Student: How does a binder grip a surface that mixes greasy and polar groups, when every polar group it covers must give up water? The target is a dTDP-4-dehydrorhamnose 3,5-epimerase family protein from the Terrabacteria group, and the binder is a 68-residue miniprotein.

Target: METRELKIEGAFAFTPPVFKDSRGLFSSPYQGHAFEAALGKPLFPVRQVSHNLSAPGVLRGIHYSATPPGTAKYVYCPKGRVQDFLIDLRVGSPTFGTSETAELDEANCGPFYLPVGVGHAFMAME

Starting binder: REDEIDREMEELLRELARVLRRYGVPAEDLEDFLPHFRGFSSRQKRRVLREMRRLARRIVEALARLQQ

Predicted complex (target, then binder):
């Protein structure tokens, strides 16, 4: 699984292998060993998994929480395509106030990890 | 002075919401950012406001691509 750090410090994009055949596709968007190799730590204890299905053009966000324990995120698009909009709101971060866009889809643009304090909005494109 | 920066962010979010609504898209979540924004220092607010303007342009561009 390929990994890439984003412009926002401590945020990472992952590109898991996708296996396609006549039945559809198979992929493993979270792989604990690859996450730990990239981040040097295990994933946060999962307390909540949220899912939405949004019409094209729907924007959700901007979501962010700096209140302890805060909310780090592992974000994945199981079907469709999403344009994500990120801004580093962590006071003291070397990339505070940096914004960037990222794309997620089911086949080519894999999940990303956002540390606590990164603002996140997304628009469904499909 | 901080009141002016806060008003500029409010206006930016309202304008973005108007654009979204023109395309028939709900925009109710945008103002939820305002309390977090008001907690920043003046220098932090100026930097965040500049980047939010850039993000808003990118959001509008993404909407425009959907109409094509």
């Amino acid at each position: 699984m390929e990994t890439r750090e984003l412009k926002i410090e401590g945020a990472f994009a992952f590109t898991p292998p996708v296996f396609k055949d006549s039945r559809g596709l198979f992929s493993s968007p979270y792989q604990g060993h690859a996450f730990e190799a990239a981040l040097g730590k295990p994933l946060f204890p999962v307390r909540q998994v949220s899912h939405n299905l949004s019409a094209p053009g729907v924007l959700r966000g901007i979501h962010y929480s700096a209140t302890p324990p805060g909310t780090a995120k592992y974000v994945y698009c199981p079907k469709g395509r999403v344009q994500d909009f990120l801004i580093d709101l962590r006071v003291g971060s070397p990339t505070f106030g940096t914004s960037e866009t990222a794309e997620l889809d089911e086949a080519n643009c894999g999940p990303f990890y956002l540390p606590v304090g990164v603002g996140h909005a997304f628009m469904a494109m499909e | 002075r901080e009141d002016e920066i806060d008003r500029e962010m409010e206006e930016l979010l309202r304008e973005l919401a108007r654009v979204l609504r023109r395309y028939g898209v709900p925009a109710e979540d945008l103002e939820d950012f305002l309390p977090h924004f008001r907690g920043f220092s003046s220098r932090q607010k100026r930097r965040v406001l500049r980047e939010m303007r850039r993000l808003a342009r990118r959001i509008v561009e993404a909407l425009a691509r959907l109409q094509q």

Tutor: It needs to match grease with grease and offer hydrogen bonds in place of that water. All the structures and binding outcomes we discuss are computed, not measured. Substitutions are in the binder, and each design is compared with the reference, the best so far.

Student: Would Asp29→Ser/Ile59→Leu be worth keeping?

Tutor: No, predicted binding declines. Ser29 gains a hydrogen bond to the target's Gly61 backbone, and the new leucine meets target Leu59 and Phe85 as isoleucine does. Binder Arg58 loses Phe85, but the contacts offer no clear explanation.

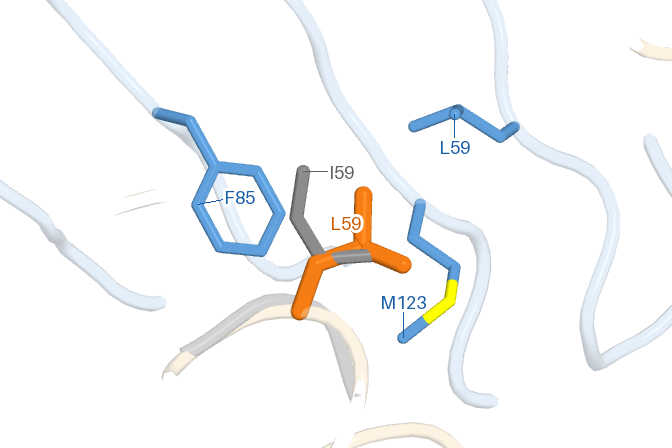
Ile59→Leu beside target Leu59, Phe85 and Met123, with the old side chain gray, the new one orange and the target blue. Here and below, any dashes link polar atoms that lie close in one sampled model; a bond that most other predictions lack is treated as absent in the text.

Student: Does Leu20→Met/Leu30→His leave binding intact?

Tutor: Yes, essentially untouched in the prediction. Methionine preserves the greasy contact with target Leu59, and position 30 only grazes the target either way. The reference stays.

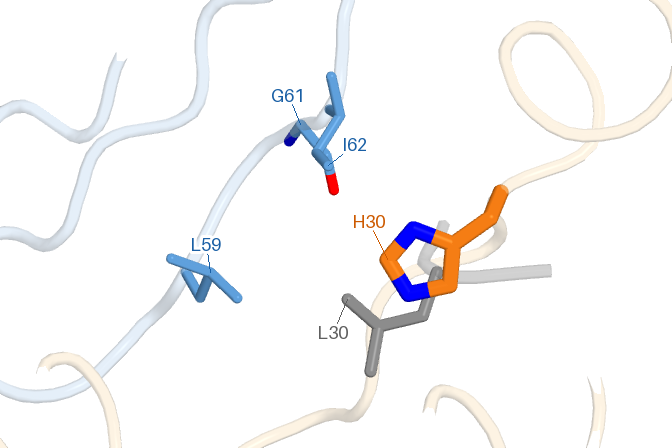
Leu30→His near target Leu59, Gly61 and Ile62.

Student: Does Arg58→Asp/Ile59→His impair binding?

Tutor: Yes, predicted binding is badly impaired. Asp58 gives up arginine's contacts with target Phe85 and Thr101, and His59 also leaves Phe85. Two neighboring binder residues lose target Ile87. This hydrophobic patch probably suits polar replacements poorly.

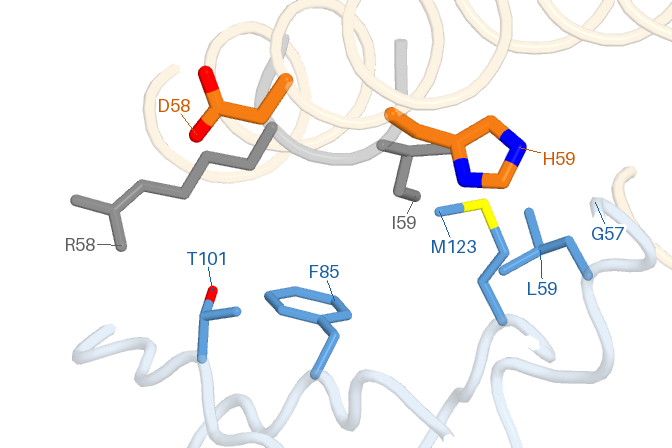
Arg58→Asp/Ile59→His with target Gly57, Leu59, Phe85, Thr101 and Met123.

Student: What is your best estimate for Phe40→Leu/Arg58→Ala?

Tutor: It strengthens binding, by this estimate, and becomes the reference. Leu40 keeps target Phe96 but releases Leu89 and Val91, while Ala58 keeps Phe85 but releases Thr101. Elsewhere, binder Asp29 gains hydrogen bonds to target His63 and the Ile62 backbone. Smaller side chains may let the binder settle differently, though neither substitution can be credited alone.

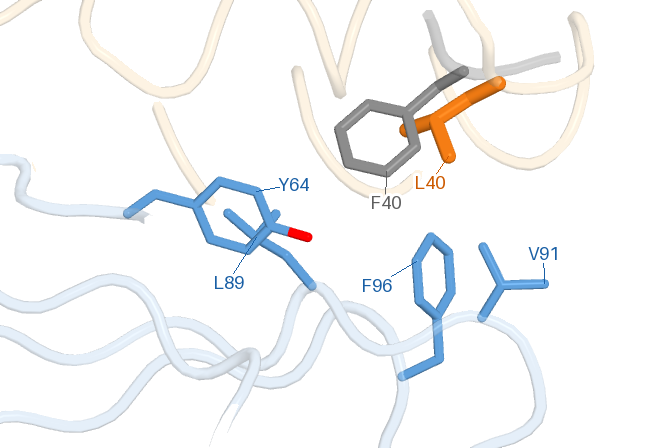
Phe40→Leu near target Tyr64, Leu89, Val91 and Phe96.

Student: Does Asp29→Phe/Ile59→His hurt binding?

Tutor: Yes, the model has it hurting severely. Phe29 lies against target Leu59 and Gly61, without aspartate's hydrogen bonds to Ile62 and His63. The binder's His59 trades target Phe85 for Met123. Lost polar pairing and poorer hydrophobic cover could both contribute.

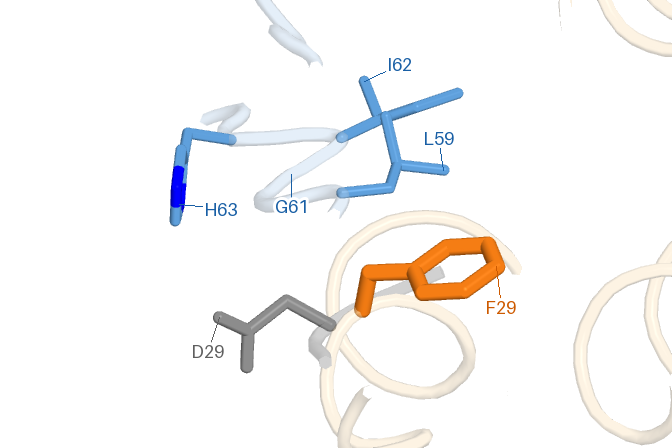
Asp29→Phe with target Leu59, Gly61, Ile62 and His63.

Student: Does the Leu30→Ile/Leu66→Asp design bind less well than the reference?

Tutor: Yes, far less well, by prediction. Ile30 gains a backbone hydrogen bond with target Gly61, but Asp66 puts a charge against greasy target Met125, probably at a cost in lost water. Binder Ala58 and Ala62 also lose packing.

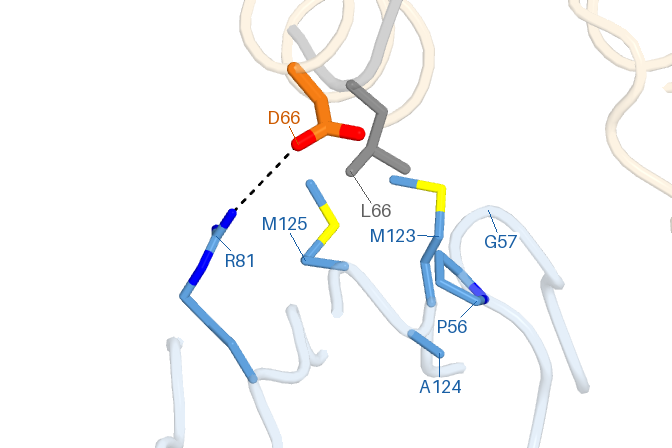
Leu66→Asp near target Pro56, Gly57, Arg81, Met123, Ala124 and Met125.

Student: Would Asp29→Glu/Met52→Pro be worth adopting?

Tutor: No, expected binding falls sharply. The model cannot place this binder reliably, so its contacts are unknown. In the reference, Met52 rests on target Ile62 and Ile87. Proline could disrupt that helix, and the longer glutamate might miss target His63.

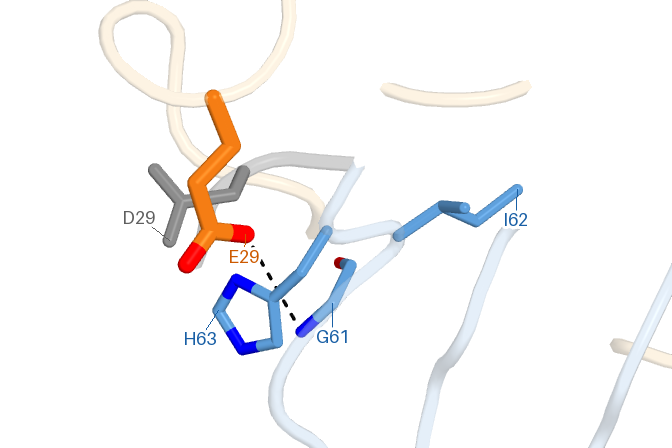
Asp29→Glu near target Gly61, Ile62 and His63.

Student: Does binding survive Val25→Pro/Asp29→Pro intact?

Tutor: No, the prediction shows it impaired. Pro25 loses valine's packing on target Gly57 and Val58, and Pro29 loses the hydrogen bonds to target Ile62 and His63. Proline's rigid ring and missing backbone NH probably suit these positions poorly.

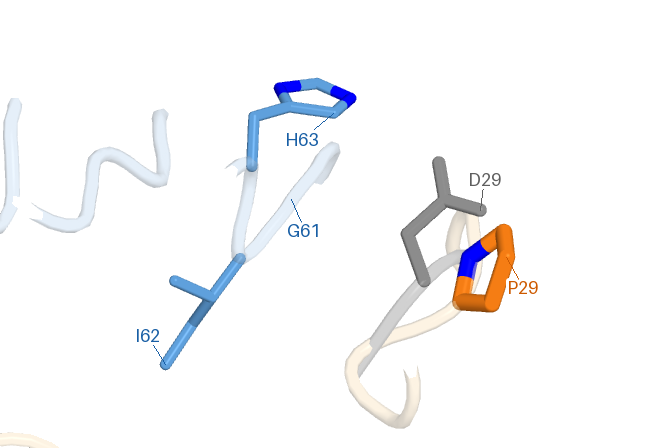
Asp29→Pro beside target Gly61, Ile62 and His63.

Student: Does Asp29→Asn/His36→Phe impair binding?

Tutor: Yes, modelled binding is impaired. Asn29, though shaped like aspartate, has no lasting target contact. Phe36 sits against target Tyr64 and Leu89 but cannot make histidine's hydrogen bonds to Tyr64 and the Leu89 backbone. Similar shape seems insufficient.

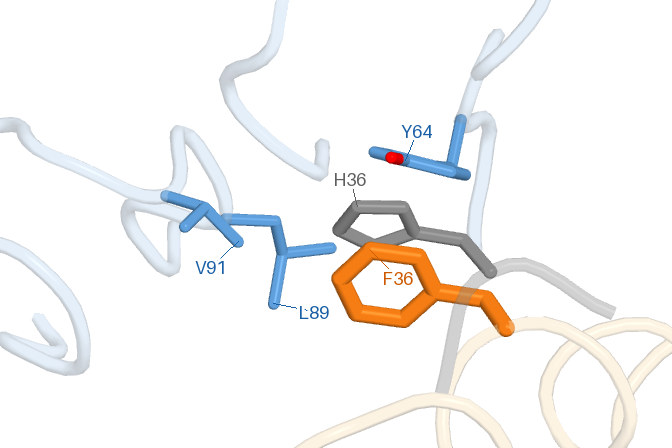
His36→Phe with target Tyr64, Leu89 and Val91.

Student: Does Phe33→Ser/Arg47→Tyr strengthen, weaken or preserve binding?

Tutor: It weakens it, by this estimate. Tyr47 keeps arginine's contacts with target Phe96 and Gly97, but little Ser33 hardly reaches target Ile62, Tyr64 and Leu89, which phenylalanine covers. That lost cover is the likelier cause.

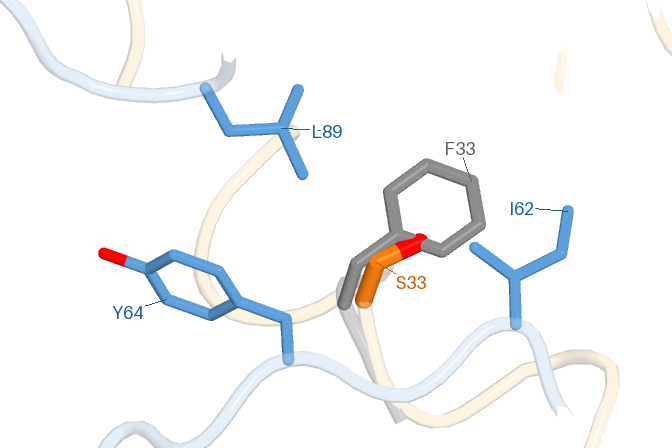
Phe33→Ser beside target Ile62, Tyr64 and Leu89.

Student: Does Asp32→Phe/Leu40→Val hurt binding?

Tutor: Yes, it is predicted to hurt. Position 32 goes from slight contact to none that lasts, while Val40 still meets target Phe96. The damage may be indirect, since binder Asp29 loses its backbone bond to target Ile62, and binder His36 its bonds to Tyr64 and Leu89.

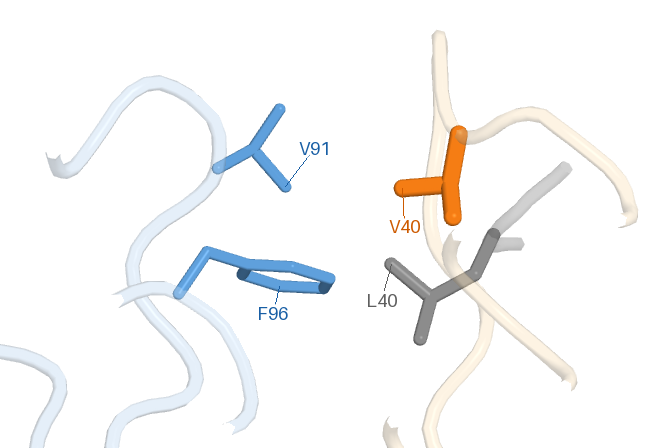
Leu40→Val near target Val91 and Phe96.

Student: Does Asp29→Ala/Leu55→Phe bind less well than the reference?

Tutor: Yes, less well in the model. Ala29 keeps the backbone bond to target Ile62 but loses His63. Phe55 retains target Phe85 and trades Ile87 and Ser99 for Leu59, Ile62 and Ala121. Its bulk may shift the helix, as binder Glu51, Met52 and Ala58 all lose contacts.

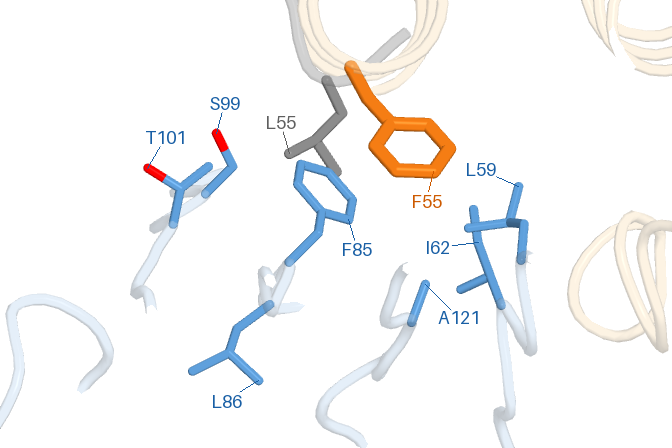
Leu55→Phe among target Leu59, Ile62, Phe85, Leu86, Ser99, Thr101 and Ala121.

Student: Would Pro26→Val/Leu63→Ala be worth keeping?

Tutor: Yes, predicted binding improves, making this the reference. Pro26 only brushes the target, whereas Val26 forms backbone hydrogen bonds with target Gly57 and Leu59. Valine supplies the NH that proline lacks and favors strands, which plausibly helps. Ala63 gives up leucine's packing on target Gly57 and Met123, perhaps making room, but the two effects cannot be separated.

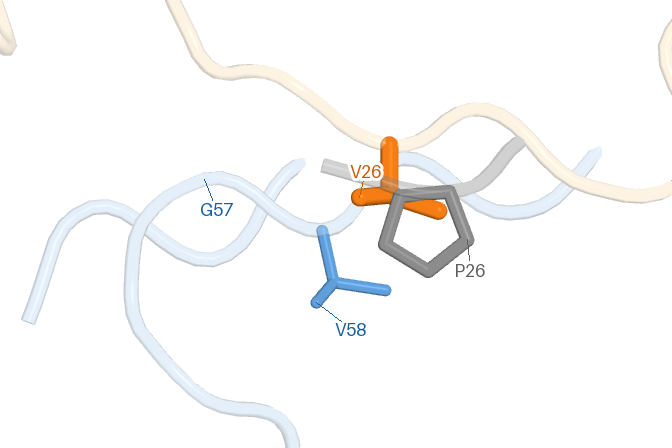
Pro26→Val beside target Gly57 and Val58.

Student: Does Arg21→Glu/Ile59→Met leave binding intact?

Tutor: Yes, computed binding is essentially untouched, and the reference stays. Position 21 has no persistent target contact with either charge. Met59 keeps target Phe85 and adds Ile62, apparently an adequate hydrophobic stand-in.

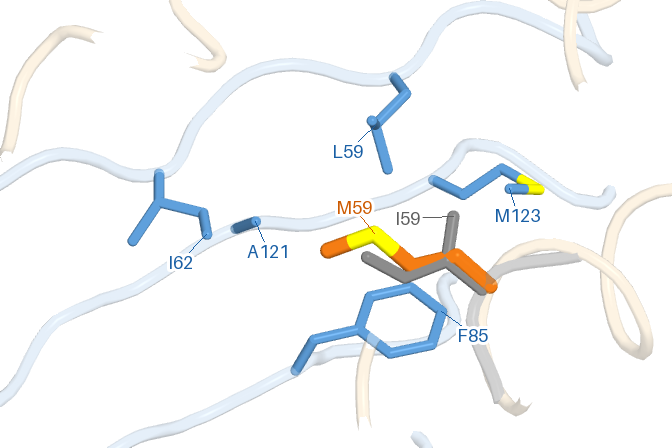
Ile59→Met among target Leu59, Ile62, Phe85, Ala121 and Met123.

Student: Does Pro35→Val/Ile59→Met impair binding?

Tutor: No, predicted binding is about the same, so the reference stands. Neither residue at position 35 engages the target. Met59 keeps target Phe85 and adds Leu59 and Ile62, perhaps offsetting contacts lost by binder Asp32 and Met52.

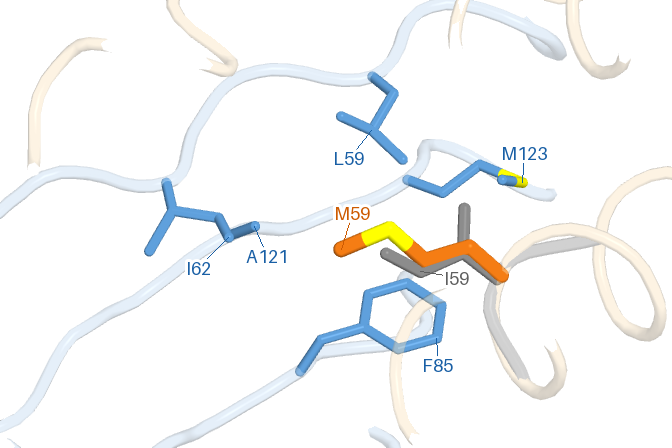
Ile59→Met with target Leu59, Ile62, Phe85, Ala121 and Met123.

Student: How would you estimate the effect of Glu28→Pro/Asp32→Ala?

Tutor: Binding weakens, by this estimate. Glu28 pairs its backbone with target Leu59 and Gly61 and forms a salt bridge with Arg60, all of which proline forfeits. Ala32 loses aspartate's packing on target His63 and its bond to the Tyr64 backbone. Either loss could matter.

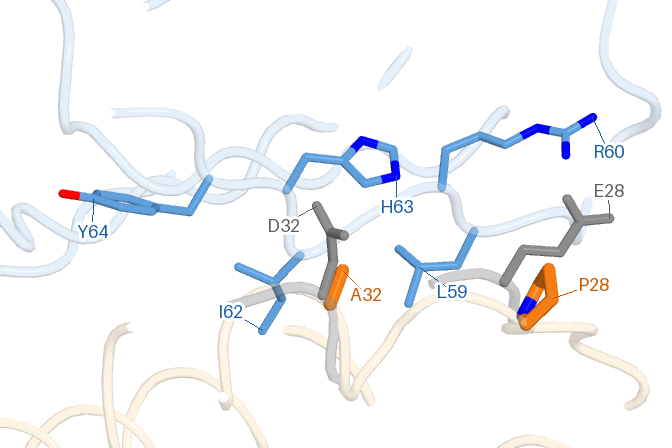
Glu28→Pro/Asp32→Ala near target Leu59, Arg60, Ile62, His63 and Tyr64.

Student: Does Gln44→Ile/Ala58→Leu hurt binding?

Tutor: Yes, greatly, according to the model. Ile44 keeps target Phe96 but loses Val91, and Leu58 moves from target Phe85 to Thr101. Binder Asp32 and Phe33 lose hydrogen bonds too, suggesting a shifted fit. Size alone is a doubtful explanation, since the starting binder accommodates arginine at 58.

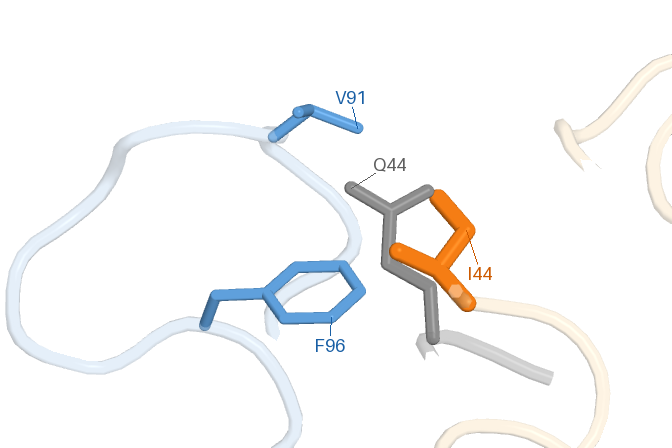
Gln44→Ile beside target Val91 and Phe96.

Student: Does Leu55→Pro/Ala62→Leu bind less well than the reference?

Tutor: Yes, it is expected to bind much less well. Pro55 keeps target Ser99 but loses Phe85 and Ile87, and probably distorts the helix, where binder Glu51 also loses contacts. Leu62 trades target Met123 for Gln83 and Phe85 while keeping Met125.

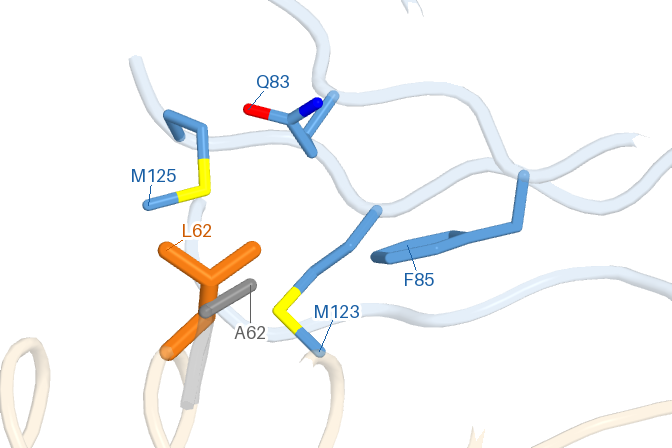
Ala62→Leu with target Gln83, Phe85, Met123 and Met125.

Student: Which design is best overall?

Tutor: The one carrying Pro26→Val/Phe40→Leu/Arg58→Ala/Leu63→Ala. It is predicted to bind far better than the start, with a confidently modelled interface.

Final binder: REDEIDREMEELLRELARVLRRYGVVAEDLEDFLPHFRGLSSRQKRRVLREMRRLARAIVEAAARLQQ

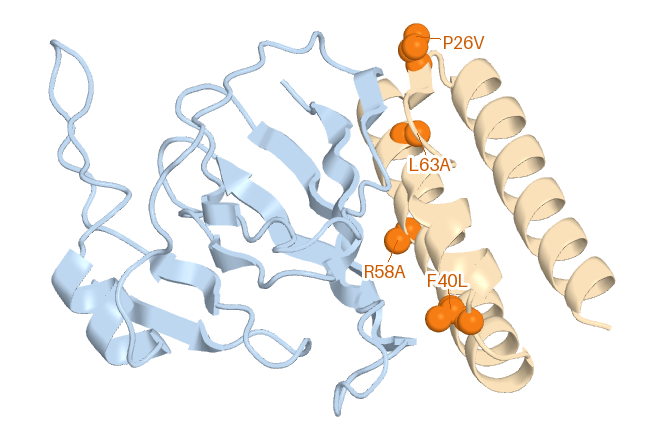
The final complex, with the target pale blue, the binder pale orange and the side chains that differ from the start as orange spheres.

Student: So what does this target want from a binder?

Tutor: Substitutions come in pairs here, so single-position lessons are inferences. The predictions favor a binder strand, Val26 through Glu28, pairing its backbone with target Gly57, Leu59 and Gly61. Polar side chains follow, with binder Glu28 meeting target Arg60, Asp29 meeting His63, and Asp32 and His36 meeting Tyr64. Every design that replaces Asp29 fares worse.

They also favor hydrophobic cover, with binder Phe33 and Met52 on target Ile62, Leu40 and Val48 on Phe96, Leu55 and isoleucine or methionine at 59 on Phe85, and Leu66 on Met125. Alanine suffices at binder positions 58, 62 and 63, while Glu51 and Arg65 add hydrogen bonds to target Ser99 and Gln83. They disfavor proline in the pairing strand or at helical positions 52 and 55, aspartate or histidine against the greasy patch around Phe85 and Met125, and added bulk that costs hydrogen bonds elsewhere.